The target is a YdaS family helix-turn-helix protein from Sutterella wadsworthensis.

Target sequence: MTEKSSNAVQRAVEKLGSQKALAKVCTPEVSRQAVAFWKKLGYVPARHVPAVNLATGIPRSELNPLFK

Starting antibody Fv, numbered sequentially along each chain: VH: EVQLVESGPALVKPTQTLTLTCSFSGFSLKSSIYLDSWIRQPPGKALEWLALIFEVDGEDYITYSSSLKTRLTISKDTSKSQVVLTMTNMDPVDTATYYCARSEYEKGDLFPWESLWGRGTLVTVSS VL: QPVLTQPPSASGTPGQRVTISCSGSSSYFEYLEISWYQQVPGTAPKLLIYGNNKRKSGVPDRFSGSKSATSASLAISGLQSEDEADYYCAALYDDVAVVLVFGGGTKLTVL

Folding the sequences together gives this model.
Amino acid sequence: MTEKSSNAVQRAVEKLGSQKALAKVCTPEVSRQAVAFWKKLGYVPARHVPAVNLATGIPRSELNPLFK
Amino acid sequence: EVQLVESGPALVKPTQTLTLTCSFSGFSLKSSIYLDSWIRQPPGKALEWLALIFEVDGEDYITYSSSLKTRLTISKDTSKSQVVLTMTNMDPVDTATYYCARSEYEKGDLFPWESLWGRGTLVTVSS
Amino acid sequence: QPVLTQPPSASGTPGQRVTISCSGSSSYFEYLEISWYQQVPGTAPKLLIYGNNKRKSGVPDRFSGSKSATSASLAISGLQSEDEADYYCAALYDDVAVVLVFGGGTKLTVL
Repeated sequence: MTEKSSNAVQRAVEKLGSQKALAKVCTPEVSRQAVAFWKKLGYVPARHVPAVNLATGIPRSELNPLFK
Repeated sequence: EVQLVESGPALVKPTQTLTLTCSFSGFSLKSSIYLDSWIRQPPGKALEWLALIFEVDGEDYITYSSSLKTRLTISKDTSKSQVVLTMTNMDPVDTATYYCARSEYEKGDLFPWESLWGRGTLVTVSS
Repeated sequence: QPVLTQPPSASGTPGQRVTISCSGSSSYFEYLEISWYQQVPGTAPKLLIYGNNKRKSGVPDRFSGSKSATSASLAISGLQSEDEADYYCAALYDDVAVVLVFGGGTKLTVL
């Protein structure tokens, strides 16, 4: 079993169907490569957290440690 | 003991293609999260980032310096623990010390907690 | 590509406190974590400060980092002759693409 399913970015990608789909919910839209790096790190940059939270329902605090 | 070593030609003629190899040896990562970069420094001048590569789920992701991207190719040879940079159409202004570096990240952090650099290799481009 | 701007030089006398600034050309700078590197002539850069204000193990506590929305600073208190080096700020920008950016560097002279 991998740890990728416990990663909040991984879960966001899975809920939206692809890295490209997650990139498209961001404002401004980001590249698929940026999402891949976030997936490796396990967090979403603070400015994109509200949009990703809205699109996925994943709690903000899970998306980025700056959101307690 | 962890080492990164750059290797390649010390002298290149204008228009030739430069190939540089970064070899990782004695290396024990404290984290599985890292990216590798090539950076150059012309004599007496600032550091200039060239390219980076990182891996996610078996797929490599790459970015290049926008001003140089048409001349650069970065790749990995995981069987040899190497990262390779190719730069085409070399010119005397490309004379620099070329460094490879590995940045290590903790899960959840936007910043690397460790940055490991090779000693650098001087590449002179002369007509 | 975004740019990080540093003063080209700074100087101080032994015992003084000096600061080196770093500012970004992009409004995305506010969201970045800044690293600082020291480069002694003839050697590779080495990491001093990461995550804006975290000291690498073995770095003397007279080196400190700080960050605001518009700039970052490296401070060196109790300046010593061995602090004479080039200093670079750096950041990994992850907005439109993943790119590593170095500042132009600051040559610190200890008078």

The site centres on the target's helical stretch from Arg32 to Leu41, where Ala36, Phe37 and Trp38 offer nonpolar surface among basic side chains. The heavy chain covers much of this stretch and reaches target Gln19 and Tyr43. The light chain shares target Phe37 and extends to Ser31, in a loop, and Arg47.

The structures and binding effects described here may be plausible, but all are computed, not measured. Each mutant is made from, and compared with, the baseline, the best design so far.

## Heavy-chain Asp57Tyr

Heavy-chain Asp57Tyr, in CDR-H2, comes out behind in the prediction. The aspartate forms a salt bridge with target Lys39, which a neutral tyrosine cannot replace. That is a likely cause, though the mutant cannot be placed reliably. The baseline stays.

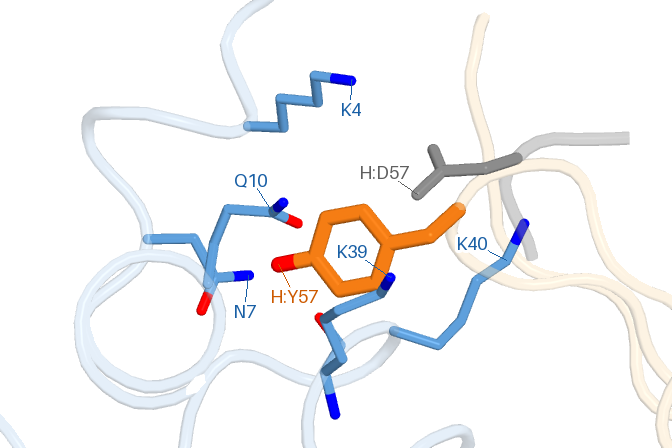
Heavy-chain Asp57Tyr laid onto the baseline pose, with the old side chain gray, the new one orange and target residues, including Lys39 and Lys40, blue. In every panel, a dashed line is a polar contact in that particular model; only those that persist from model to model count as bonds in the text.

## Light-chain Ala97Thr

Light-chain Ala97Thr, in CDR-L3, ranks better and becomes the baseline. Alanine only grazes target Ser31, whereas threonine brings a hydroxyl and hydrogen-bonds to it, probably securing this edge of the site. Elsewhere, contacts appear with target Gln33, Pro45 and His48, while heavy-chain Glu55 loses its salt bridge to target Lys40.

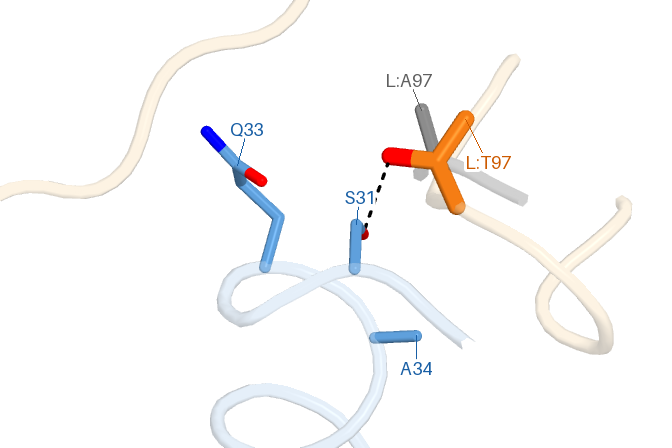
Light-chain Ala97Thr beside target Ser31, Gln33 and Ala34.

## Heavy-chain Tyr61Ser, light-chain Asp95Tyr

The predicted effect of heavy-chain Tyr61Ser with light-chain Asp95Tyr is strongly negative. In the baseline, Tyr61 hydrogen-bonds to target Gln19 and lies against Arg32, Gln33 and Ala36, while Asp95 pairs with target Arg47 and has a backbone hydrogen bond with His48. The mutant's pose is uncertain, and losing either the ring or the charge could be responsible.

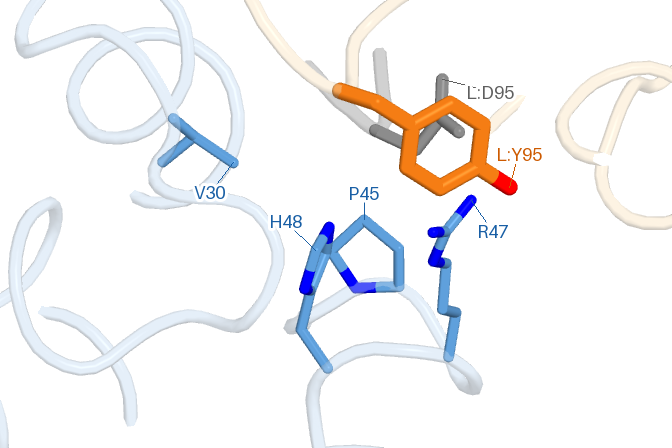
Light-chain Asp95Tyr near target Pro45, Arg47 and His48.

## Light-chain Tyr28Leu and Leu92Arg

With light-chain Tyr28Leu and Leu92Arg, the mutant ranks far worse. Tyr28, in CDR-L1, rests on target Pro45 and Arg47, and Leu92, in CDR-L3, on target Phe37. No dependable pose emerges. Arginine seems ill suited to a nonpolar patch on a basic site, but its effect cannot be separated from the loss of the tyrosine.

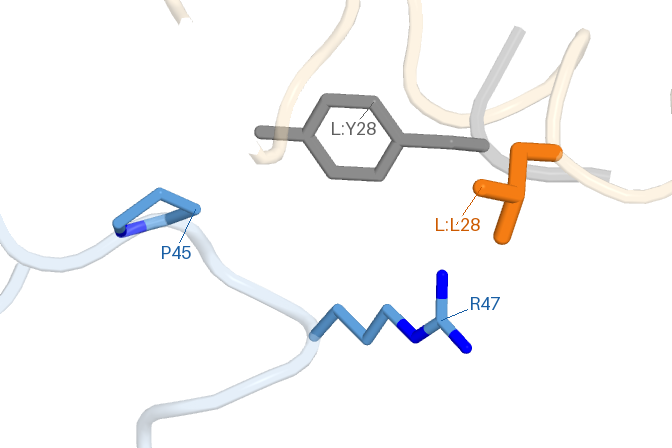
Light-chain Tyr28Leu laid onto the baseline pose, beside target Pro45 and Arg47.

## Heavy-chain Tyr61Ala, light-chain Asp95Ser

Heavy-chain Tyr61Ala plus light-chain Asp95Ser falls far behind in the prediction. Again the ring on the target helix and the charge facing target Arg47 go together, and the complex is not confidently modelled. Both replacements are small, so excess bulk is an unlikely common explanation.

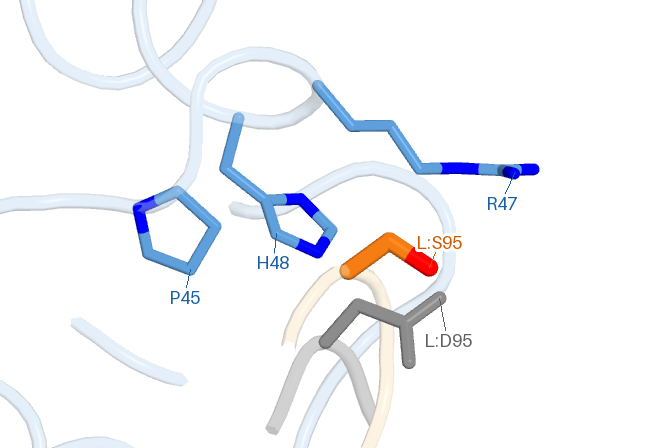
Light-chain Asp95Ser with target Pro45, Arg47 and His48.

## Heavy-chain Asp57Glu, light-chain Asp94Ile

Heavy-chain Asp57Glu and light-chain Asp94Ile come out far ahead in the prediction, and both enter the baseline. The longer glutamate keeps the salt bridge to target Lys39. Isoleucine retains the contact with target Phe37 and the backbone hydrogen bond with Trp38, and adds packing against Trp38 and Pro45. Heavy-chain Phe54 also reaches target Gln33. Replacing a charge on a nonpolar patch is an appealing explanation, but neither change is tested alone.

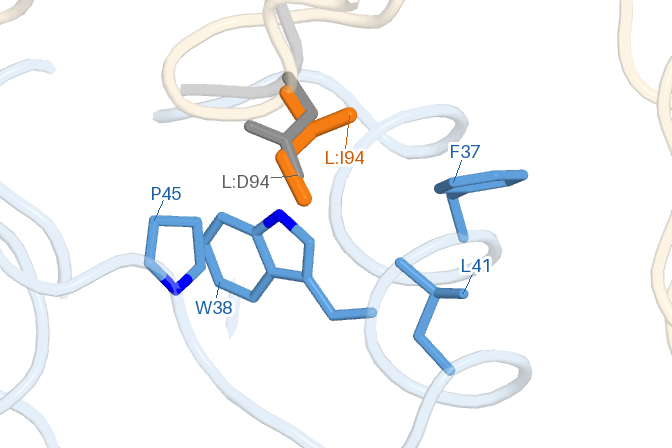
Light-chain Asp94Ile among target Phe37, Trp38, Leu41 and Pro45.

## Heavy-chain Tyr105Ile, light-chain Val96Ser

Combining heavy-chain Tyr105Ile with light-chain Val96Ser has a large negative predicted effect. Tyr105, in CDR-H3, covers target Phe37 and Leu41, whereas isoleucine makes no lasting contact. Heavy-chain Gly108 also loses its backbone bond to target Leu41, although heavy-chain Glu55 regains its salt bridge. Ser96 keeps valine's backbone bonds to target Ser31. The visible losses lie in CDR-H3, yet either change could matter.

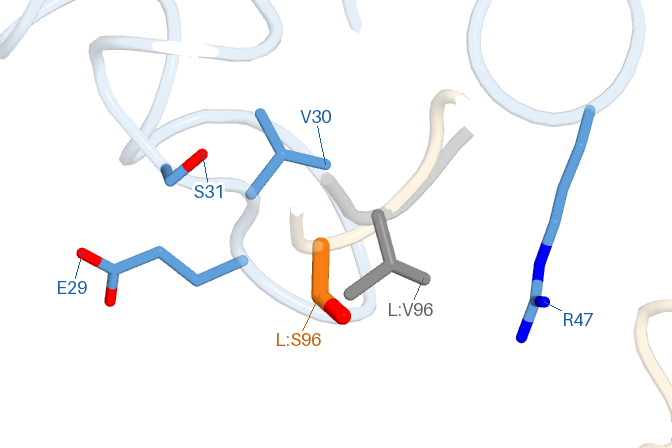
Light-chain Val96Ser near target Glu29, Val30, Ser31 and Arg47.

## Heavy-chain Trp113Asp, light-chain Ile94Asp

The mutant carrying heavy-chain Trp113Asp and light-chain Ile94Asp ranks much worse. It adopts a different pose, in which residue 94 leaves target Phe37, Trp38 and Pro45 for backbone bonds with Ala46 and Arg47 and a salt bridge to the latter. Neither residue at heavy-chain 113 steadily touches the target, so any effect there is presumably indirect, perhaps through the shape of CDR-H3.

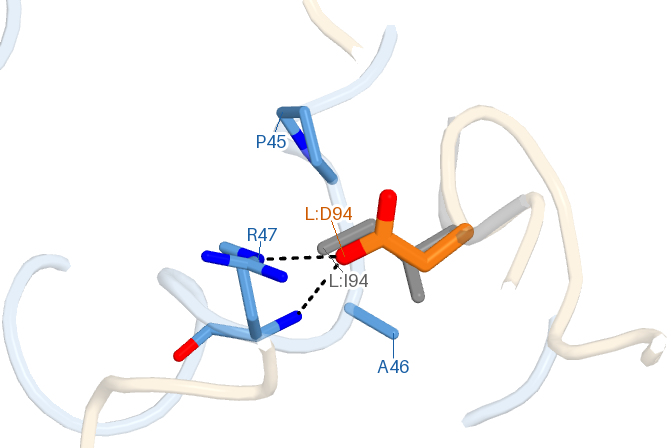
Light-chain Ile94Asp near target Pro45, Ala46 and Arg47, with the baseline binder laid onto the new pose.

## Light-chain Thr97Ser

Light-chain Thr97Ser comes out behind in the prediction. Serine keeps a hydroxyl but loses the hydrogen bond to target Ser31, merely brushing it and Ala34. Threonine's methyl branch may be what holds the hydroxyl in position.

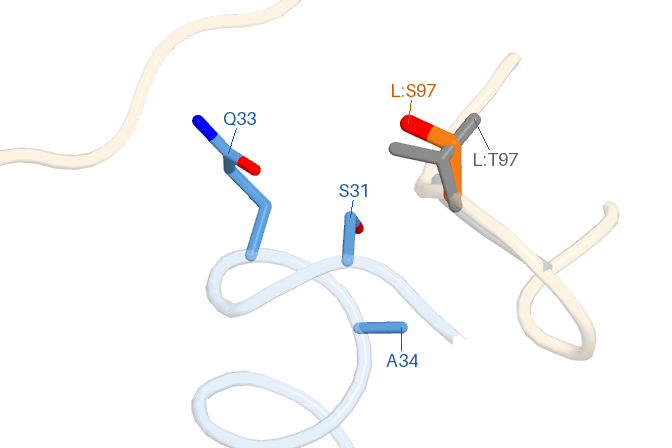
Light-chain Thr97Ser beside target Ser31, Gln33 and Ala34.

## Light-chain Asp95Ile and Val96Ser

For light-chain Asp95Ile with Val96Ser, the predicted effect is strongly negative. Isoleucine cannot keep aspartate's salt bridge to target Arg47, and the pose is too uncertain to say whether residue 96 still bonds to target Ser31. The two effects are not separated here.

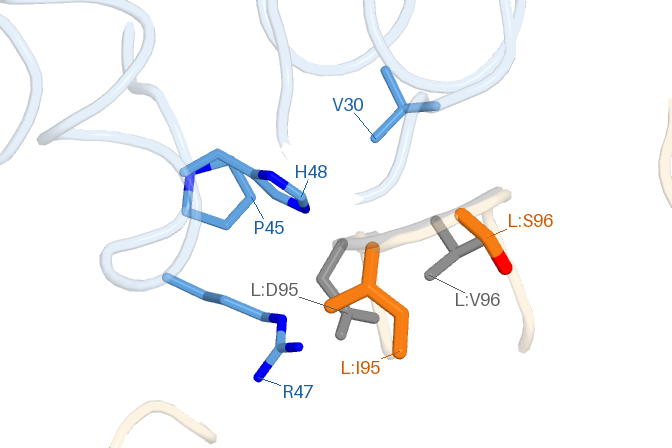
Light-chain Asp95Ile and Val96Ser with target Val30, Pro45, Arg47 and His48.

## Light-chain Val96Ser

On its own, light-chain Val96Ser ranks far worse. The backbone hydrogen bonds to target Ser31 persist, so the contacts do not explain the result, though branched valine may help shape the loop. This change could account for much of the setback in both earlier pairs containing it, which weakens the case against their other changes.

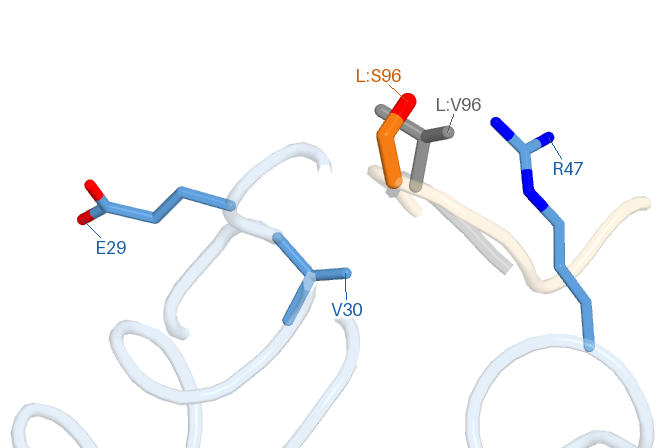
Light-chain Val96Ser near target Glu29, Val30 and Arg47.

## Heavy-chain Phe54Trp and Asp109Gln

Heavy-chain Phe54Trp with Asp109Gln lands far behind in the prediction. Phe54 sits against target Gln33, Ala36 and Phe37, while Asp109 only skims target Leu41 and Tyr43. The larger ring may crowd the helix, but without a trustworthy pose or a single change, that remains a guess.

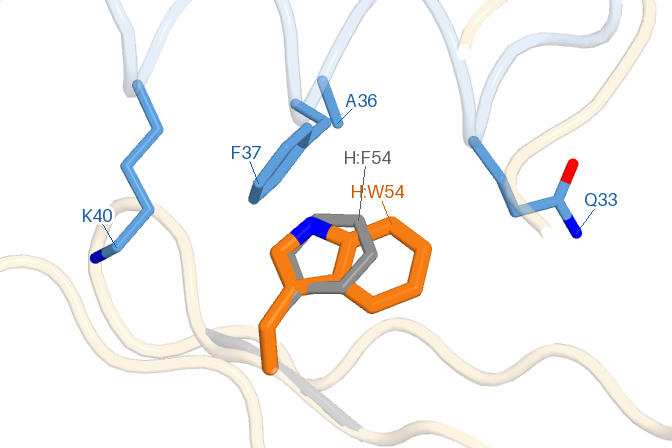
Heavy-chain Phe54Trp with target Gln33, Ala36, Phe37 and Lys40.

## Heavy-chain Tyr61Gln, light-chain Thr97Trp

Together, heavy-chain Tyr61Gln and light-chain Thr97Trp rank much worse. Glutamine hydrogen-bonds to target Arg32 and still meets Ala36, but gives up Gln19 and Gln33. Tryptophan loses the bond to target Ser31. Among other shifts, the salt bridge from heavy-chain Glu59 to target Arg32 disappears, and new light-chain contacts apparently do not compensate. Either change may contribute.

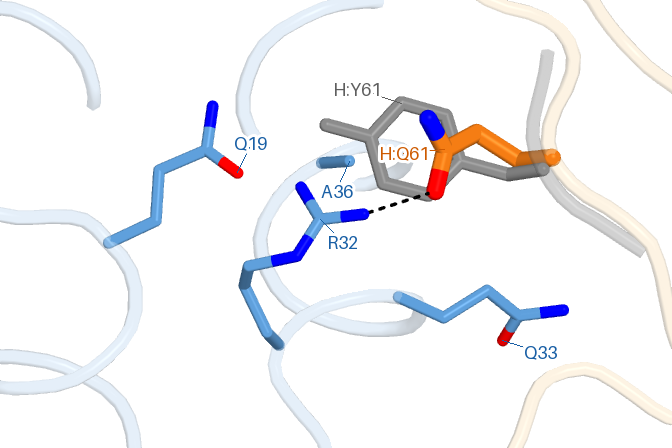
Heavy-chain Tyr61Gln among target Gln19, Arg32, Gln33 and Ala36.

## Heavy-chain Val56Asp

Heavy-chain Val56Asp comes out about level in the prediction and is not kept. Aspartate stays against target Lys40 but trades valine's contact with Ala36 for a salt bridge to Lys39. Heavy-chain Phe54 gains some packing and CDR-L3 loses some, so the gains and losses seem to cancel.

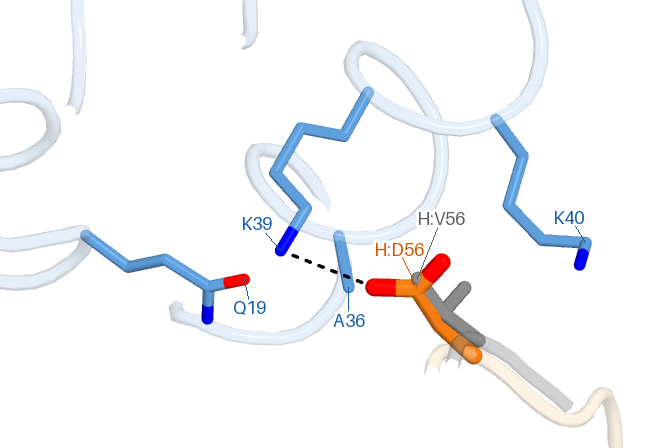
Heavy-chain Val56Asp near target Ala36, Lys39 and Lys40.

## Heavy-chain Ser32Asn and Leu110Ser

The predicted effect of heavy-chain Ser32Asn with Leu110Ser is positive, and both join the baseline. In CDR-H1, residue 32 goes from a glancing contact with target Lys40 to a backbone hydrogen bond, and neighbouring Ile33 reaches target Leu41. In CDR-H3, serine replaces leucine's packing on target Tyr43 with backbone and side-chain hydrogen bonds. Polar residues seem to suit this edge, though the credit cannot be divided.

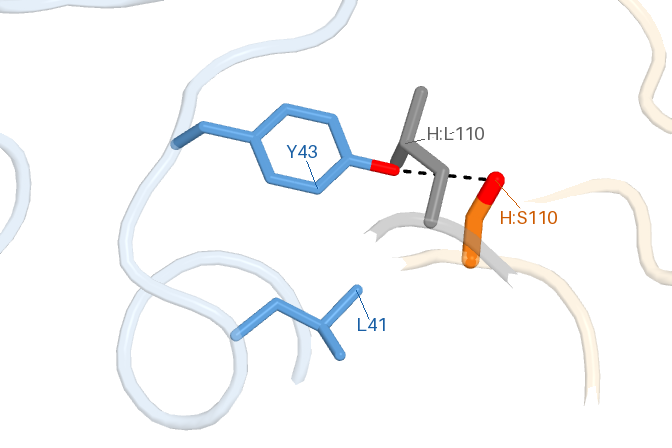
Heavy-chain Leu110Ser beside target Leu41 and Tyr43.

## The design and the site's preferences

This last mutant is the best overall and ranks far better than the start, with a confidently modelled interface. It carries heavy-chain Ser32Asn, Asp57Glu and Leu110Ser, and light-chain Asp94Ile and Ala97Thr.

Final sequence: VH: EVQLVESGPALVKPTQTLTLTCSFSGFSLKSNIYLDSWIRQPPGKALEWLALIFEVEGEDYITYSSSLKTRLTISKDTSKSQVVLTMTNMDPVDTATYYCARSEYEKGDSFPWESLWGRGTLVTVSS VL: QPVLTQPPSASGTPGQRVTISCSGSSSYFEYLEISWYQQVPGTAPKLLIYGNNKRKSGVPDRFSGSKSATSASLAISGLQSEDEADYYCAALYIDVTVVLVFGGGTKLTVL

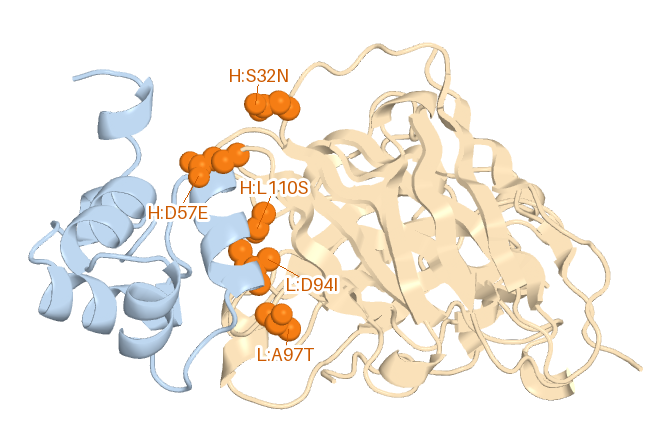
The whole final complex, with the target pale blue, the binder pale orange and side chains that differ from the start as orange spheres.

The predictions favor nonpolar cover over target Ala36, Phe37, Trp38 and Pro45, supplied here by heavy-chain aromatics Phe54, Tyr61 and Tyr105 and light-chain aliphatics Leu92, Ile94 and Val98. Around it they favor acids facing basic residues: heavy-chain Glu57 and Glu59 opposite target Lys39 and Arg32, and light-chain Asp95 opposite target Arg47. At the edges, the preferred design hydrogen-bonds to target Ser31 through light-chain Val96 and Thr97, and to target Lys40 and Tyr43 through heavy-chain Asn32 and Ser110.

Single changes give the clearest predicted preferences: keep branched valine and threonine at light-chain 96 and 97, avoid swapping the acid at heavy-chain 57 for tyrosine, and expect little from another acid at heavy-chain 56. Paired changes argue, less firmly, against shrinking heavy-chain Tyr61, enlarging heavy-chain Phe54, removing the acid at light-chain 95, or placing a charge at light-chain 92 or 94 beside the target's aromatic patch.